User: The target is ornithine aminotransferase from Bacteroidota.

Target sequence: MKTDVEIKEDVLDELAWQPSIDETQIGVIVENGVVTLSGVVNNYSKKLAAEKAVKNVEGVKAVAEDIEVLYGISYKKTDKEIAKAIVNAFEWNSSVPEEEISIKVENGWVFLSGEVQWMYQKNAARNAIKNLLGVKGVSNSIKLENNIEPKEVKDRIKKAFHRMATLDSNAITLETHGHAVTLRGKVHSIKEKEDAETAAYNAPGVYDVKNELKIEYRTEYA

Starting binder: SISALVIKLEMILDILQDLIDLANGLRSTPSMDKLLQEMQDFERELMKYISDTDPGSDEKAVEEYIQKAIDTVWSFISKLMAVADEVEAIQNN

Co-folded model of the target and the binder:
Amino acid sequence: MKTDVEIKEDVLDELAWQPSIDETQIGVIVENGVVTLSGVVNNYSKKLAAEKAVKNVEGVKAVAEDIEVLYGISYKKTDKEIAKAIVNAFEWNSSVPEEEISIKVENGWVFLSGEVQWMYQKNAARNAIKNLLGVKGVSNSIKLENNIEPKEVKDRIKKAFHRMATLDSNAITLETHGHAVTLRGKVHSIKEKEDAETAAYNAPGVYDVKNELKIEYRTEYA
Amino acid sequence: SISALVIKLEMILDILQDLIDLANGLRSTPSMDKLLQEMQDFERELMKYISDTDPGSDEKAVEEYIQKAIDTVWSFISKLMAVADEVEAIQNN
Repeated sequence: MKTDVEIKEDVLDELAWQPSIDETQIGVIVENGVVTLSGVVNNYSKKLAAEKAVKNVEGVKAVAEDIEVLYGISYKKTDKEIAKAIVNAFEWNSSVPEEEISIKVENGWVFLSGEVQWMYQKNAARNAIKNLLGVKGVSNSIKLENNIEPKEVKDRIKKAFHRMATLDSNAITLETHGHAVTLRGKVHSIKEKEDAETAAYNAPGVYDVKNELKIEYRTEYA
Repeated sequence: SISALVIKLEMILDILQDLIDLANGLRSTPSMDKLLQEMQDFERELMKYISDTDPGSDEKAVEEYIQKAIDTVWSFISKLMAVADEVEAIQNN
């Protein structure tokens, strides 16, 4: 479909759109849809961004990554310093179940292992450390215990749809009085009324919600 | 008021964060990884915008940003549903 030349041009364009990356420092070779990235960047987050950007290019079958992360002398960290920073970063990130994750740091490479329940926890662990000084790479070997059923996810997406529909409409107004919020307007079900109240309570600084929404007698999306 | 508009932005952020959590709970695919990155990029933008908004902010500008945020999150909901359908089809085969 795409030629290797077209793939290379698209990869270079994608890298150029990344504001944190100087694409002139990254070499790109494409052979039969296999992209090889090479070069030097000055932190792990830039290496990670380059890898993700290339994976988004149509026609790329595989990525062979050979980007080196080199820190300047004033930014060098020992493995001990990196390990301490990781422990602290995990402690402050409630999405990371640090007790379930084992950390090994070797020559600036971070190796994560263990088992977590959800993918967001696995991703949060890498995201918590990707910008830490001294990190040259992350091997994320954390295993998942569970996957959410697609049907359950679709039901939760439908709930988000209804919350957005409520927000997007002029049917609901919000009045603030210090730490209290009054909801007024019309909704189409008891569930919509309850969802709006829950969303209001989730807003920072809201301690009390007066729910004056009225349920209109008609079918949803008749 | 600016206060009511910020509450609305916070509600949009809460929905986006729930979508990000749902995306992280699905089986990883190239389509999902790309969508997740887009949602996380917008989450950071939205959080920064909320942080920078204060009582002196221009209400019309904030209302326009709210519309952009609403439109963006609608796009994510649509894409996430499509990816969830794709994952379900794979599991049923």

All structures and binding effects here are inferred by computation, not observed. What does L80F do?

Expert: Computed binding is essentially unchanged. Leucine and phenylalanine at this helix 3 position both rest against target I157, so the ring finds no new partner.

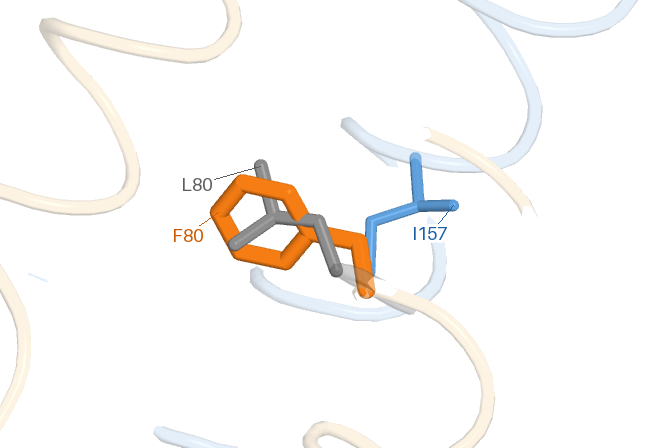
L80F beside target I157, with the old side chain gray, the new one orange and target residues blue. In every panel, a dashed line is a polar contact in that particular model; some don't hold up in repeat predictions, and the text doesn't count them.

User: What about A4W/E88Q?

Expert: This mutant is predicted to bind more weakly. Binder A4, in helix 1, grazes target L174 and T176, while E88, in helix 3, touches target P150 and forms a salt bridge with K154. Tryptophan may crowd its site, and glutamine removes a charge, but without a reliable pose neither explanation is certain.

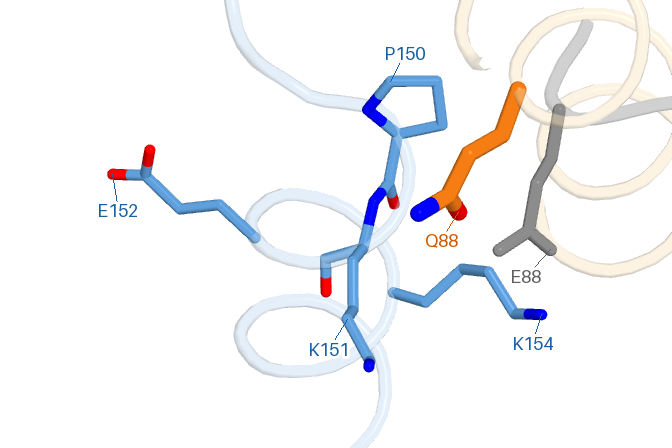
E88Q laid onto the earlier pose, near target P150, K151, E152 and K154.

User: And K34S/L36R?

Expert: The calculation has no real preference. Neither helix 2 position keeps a steady contact with the target, before or after mutation.

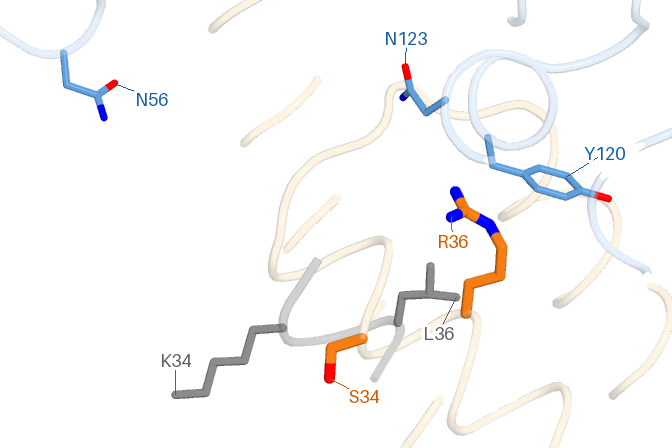
K34S/L36R with target N56, Y120 and N123.

User: How does L26H/M81H fare?

Expert: Computed binding goes down sharply. Binder loop residue L26 lies against target V153, and M81, in helix 3, against target K154 and I157. Polar histidines may suit these nonpolar contacts poorly, but the mutant cannot be placed confidently, and either mutation could be responsible.

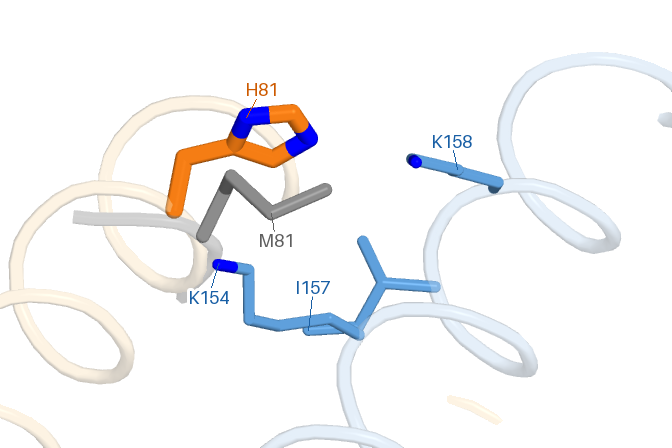
M81H laid onto the earlier pose, near target K154, I157 and K158.

User: What happens with R27Y/Q91L?

Expert: Predicted binding stays about level. In the binder's loop, R27 has no steady partner, and tyrosine only brushes target L144 and N147. In helix 3, leucine keeps glutamine's contact with target P150.

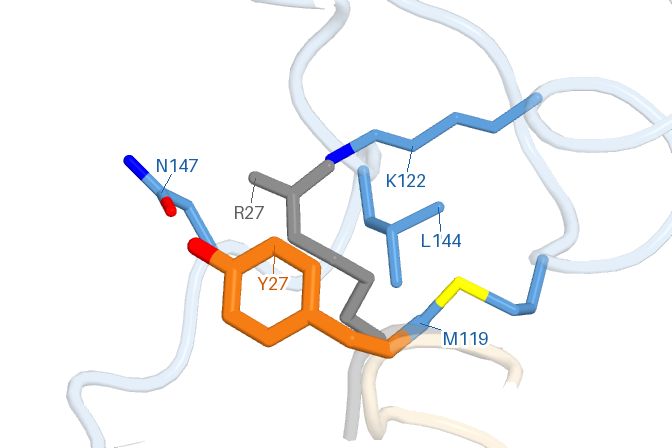
R27Y near target M119, K122, L144 and N147, with the old binder laid onto the new pose.

User: And L19F/M81I?

Expert: The pair is disfavored by the calculation. Binder L19, in helix 1, just reaches target A160. Phenylalanine might not fit there, or branched isoleucine might follow target K154 and I157 less well than flexible methionine. The mutant's pose is too uncertain to tell.

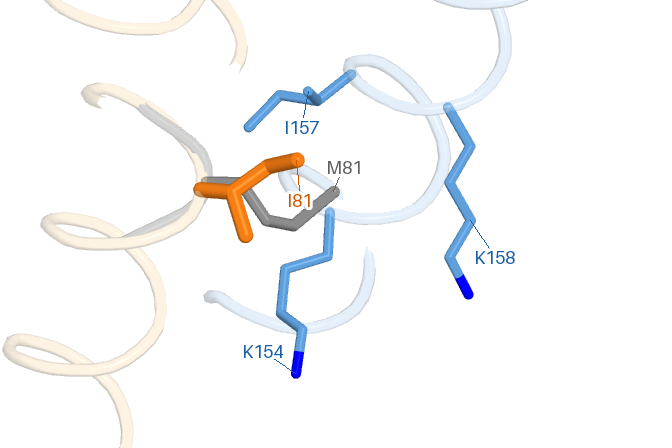
M81I laid onto the earlier pose, near target K154, I157 and K158.

User: What does D85L do?

Expert: Computed binding hardly moves, so the starting binder remains the current lead. This helix 3 position trades a salt bridge with target K154 for a glancing contact, suggesting that this bridge is dispensable.

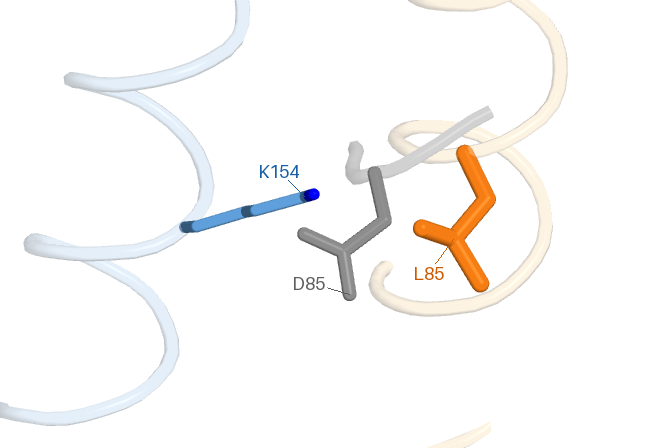
D85L beside target K154.

User: What about E10R?

Expert: It is predicted to bind much more tightly and becomes the current lead. In helix 1, E10 only skims target A203 and P204, whereas arginine lies against target A199 and N202. Binder S3 gains a hydrogen bond to the target's P204 backbone, and binder V6 and I7 meet target P204 and A199, respectively. Arginine's long side chain may help seat the helix, although binder D14 loses its salt bridge with target R163.

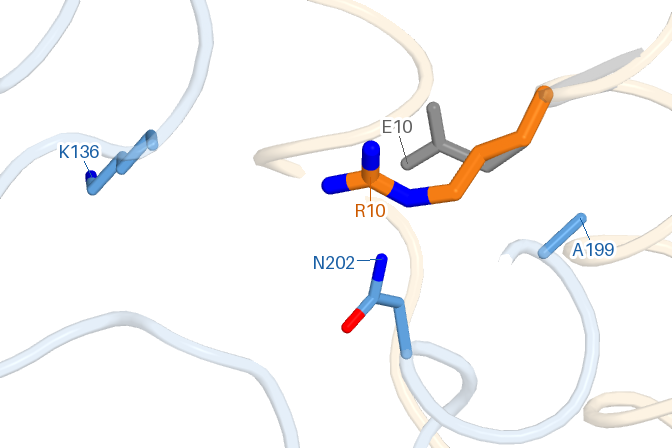
E10R near target K136, A199 and N202, with the old binder laid onto the new pose.

User: And E88R on that lead?

Expert: Computed binding goes down steeply. Glutamate's salt bridge with target K154 gives way to two neighboring positive charges, and binder M81, A84 and D85 also lose that lysine. Repulsion probably unsettles this end of helix 3.

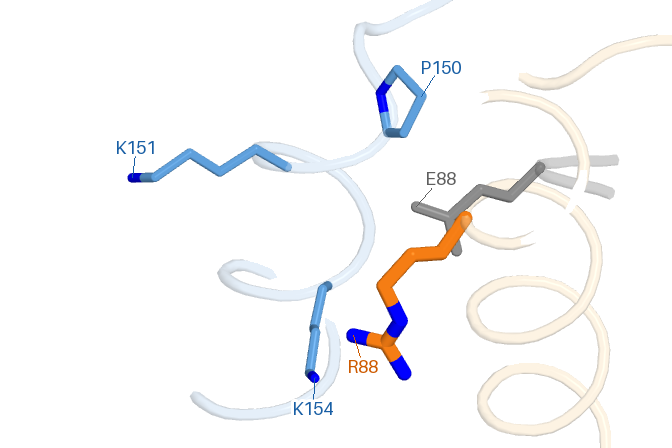
E88R near target P150, K151 and K154.

User: How does M81Y fare?

Expert: It is predicted to bind about as well as the current lead. Tyrosine keeps methionine's contacts with target K154 and I157, its ring apparently supplying comparable nonpolar surface.

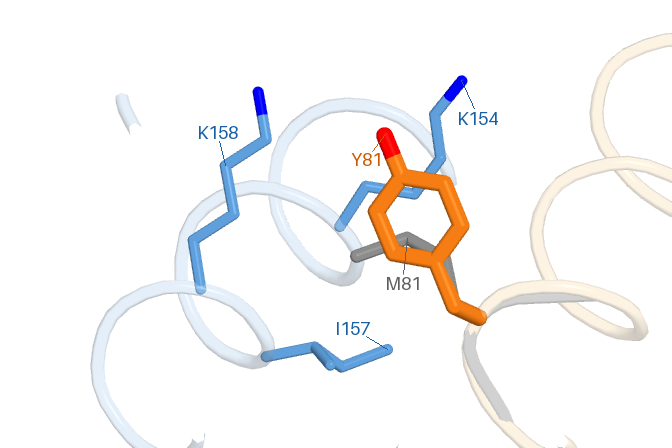
M81Y near target K154, I157 and K158.

User: And I70M?

Expert: The calculation rates it about even. Both hydrophobic side chains reach from helix 3 to target M164, L167 and D168. Binder I12 loses contact with target L167, at no evident cost.

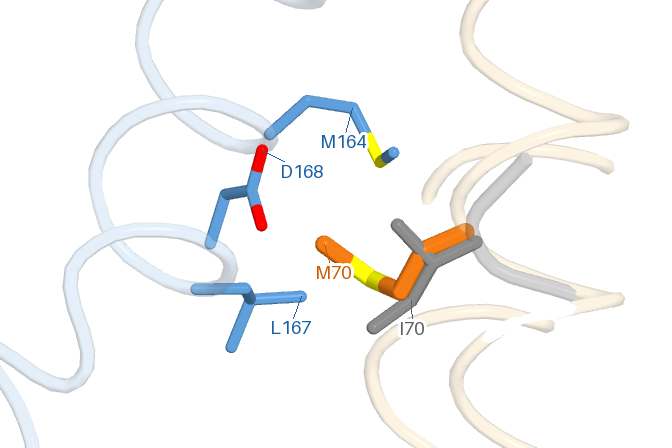
I70M near target M164, L167 and D168.

User: What happens with S3I/S51D?

Expert: Computed binding goes up, making this the current lead. In helix 1, isoleucine gives up serine's hydrogen bond to the target's P204 backbone and leans on target T176. In helix 2, S51 scarcely reaches target W109 and K136, whereas aspartate hydrogen-bonds to target N107 and W109 and pairs its charge with K136. That polar network is a plausible cause, but neither mutation is tested alone.

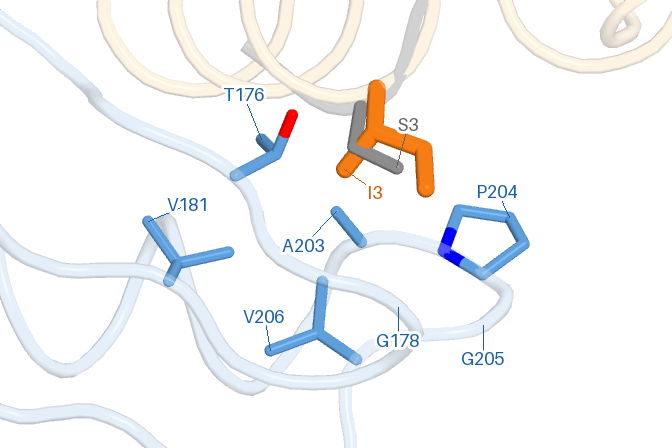
S3I with nearby target residues including T176, V181 and P204.

User: What about I7F?

Expert: Predicted binding is much the same. In helix 1, isoleucine touches target L174, V181, A200 and A203, while phenylalanine reaches I172, L174, L183, A196, A199 and A200 in the same hydrophobic patch. Losses elsewhere may offset this, including hydrogen bonds from binder S1 and Q17 to target T176 and V138.

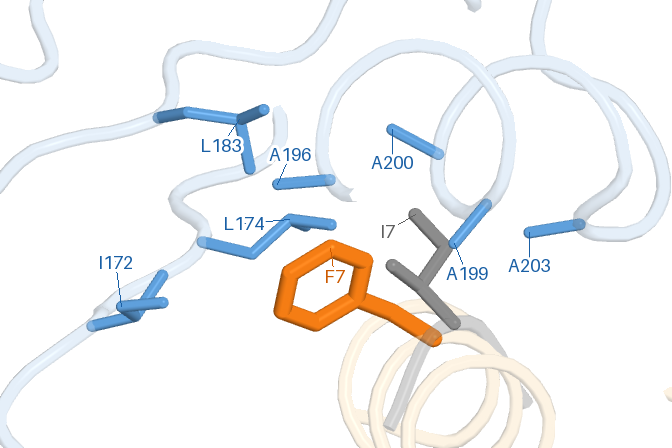
I7F among target I172, L174, L183, A196, A199, A200 and A203.

User: And Q17Y/M81Y?

Expert: This mutant is strongly disfavored by the calculation. Binder Q17, in helix 1, hydrogen-bonds to the target's V138 backbone, but tyrosine finds no steady partner. Binder R10 also loses a hydrogen bond to the target's K136 backbone. M81Y preserves contact with target K154 and I157 and is neutral alone on an earlier lead, so Q17Y is the likelier cause.

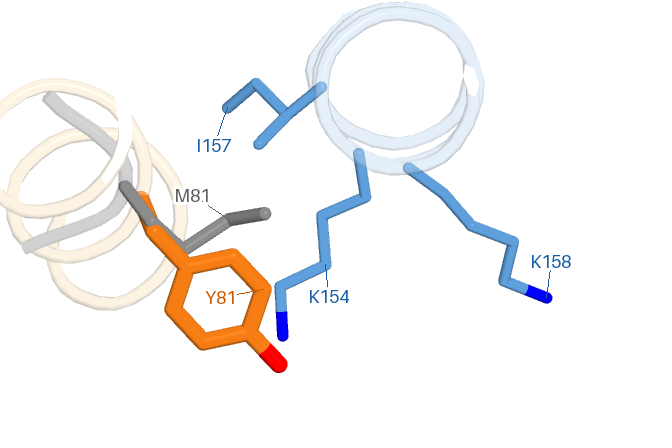
M81Y beside target K154, I157 and K158.

User: What does D14S/I70L do?

Expert: It is favored by the calculation and becomes the current lead. In helix 1, D14 only grazes target R163, D195 and A199, while serine hydrogen-bonds to R163. Leucine at binder position 70 keeps target M164 and D168 but releases L167. Binder D18 gains a salt bridge with target K191, though it also nears the like-charged target D195. A neutral hydrogen-bonding group may suit these mixed charges, but the two mutations' effects cannot be separated.

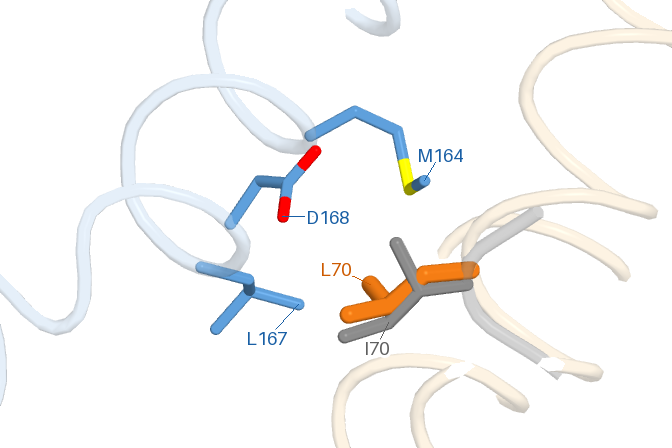
I70L near target M164, L167 and D168.

User: How about V73R?

Expert: It is predicted to bind far more weakly. Arginine keeps valine's contact from helix 3 to target M164 and adds a salt bridge with target D168, so the contacts do not explain the drop. Burying a large charged group among hydrophobic residues is one possible cost.

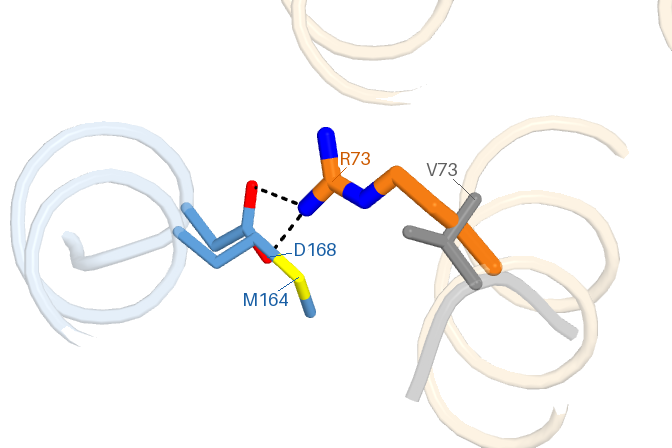
V73R beside target M164 and D168.

User: And D51S/L70I?

Expert: Computed binding goes down with these two reversions. Serine keeps a hydrogen bond to target W109 but loses target N107 and K136, while isoleucine regains target L167. Losing aspartate's polar network may matter, although position 70 could also contribute.

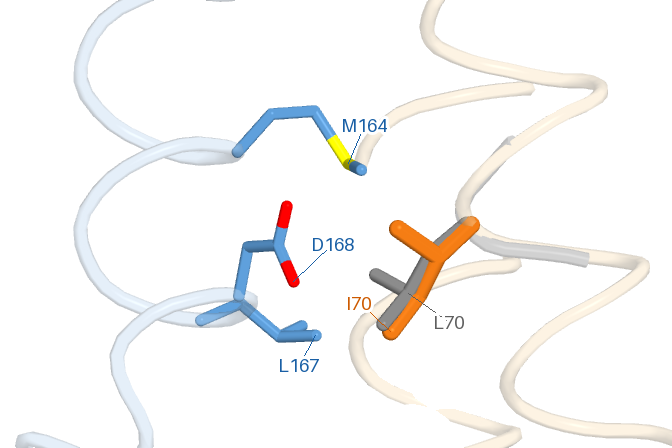
L70I near target M164, L167 and D168.

User: Which design is best overall?

Expert: The current lead, carrying S3I/E10R/D14S/S51D/I70L, is predicted to bind much more tightly than the start, with a confidently modelled interface.

Final sequence: SIIALVIKLRMILSILQDLIDLANGLRSTPSMDKLLQEMQDFERELMKYIDDTDPGSDEKAVEEYIQKALDTVWSFISKLMAVADEVEAIQNN

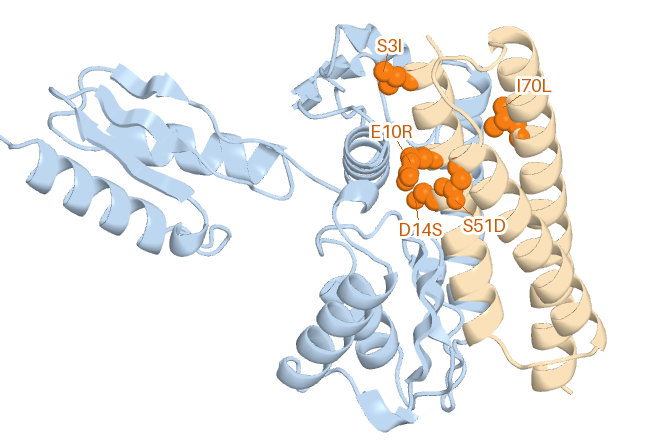
The whole final complex, with the target pale blue, the binder pale orange and side chains that differ from the start as orange spheres.

User: What does this target want from a binder?

Expert: The predictions favor hydrophobic contacts bordered by well-matched polar groups. On helix 1, binder I7, M11 and I15 cover target L174, L167 and M164. Arginine at binder position 10, against target A199 and N202, gives the clearest single gain. Binder Q17 hydrogen-bonds to the target backbone, and acidic D18 and D21 meet a basic patch around target R126.

On helix 3, the favored pattern is nonpolar side chains at positions 70, 73, 74, 77, 80 and 81, facing target I157, F161 and M164, with glutamate at 88 beside target K154. On helix 2, it is aspartate at 51 by target N107, W109 and K136, though D51 is favored only together with binder I3, as S14 is with L70.

Aromatic rings at binder positions 7, 80 and 81 are tolerated without predicted gain. The calculations argue against arginine at 73 or 88, probably tyrosine at 17, and the pairs A4W/E88Q, L26H/M81H and L19F/M81I.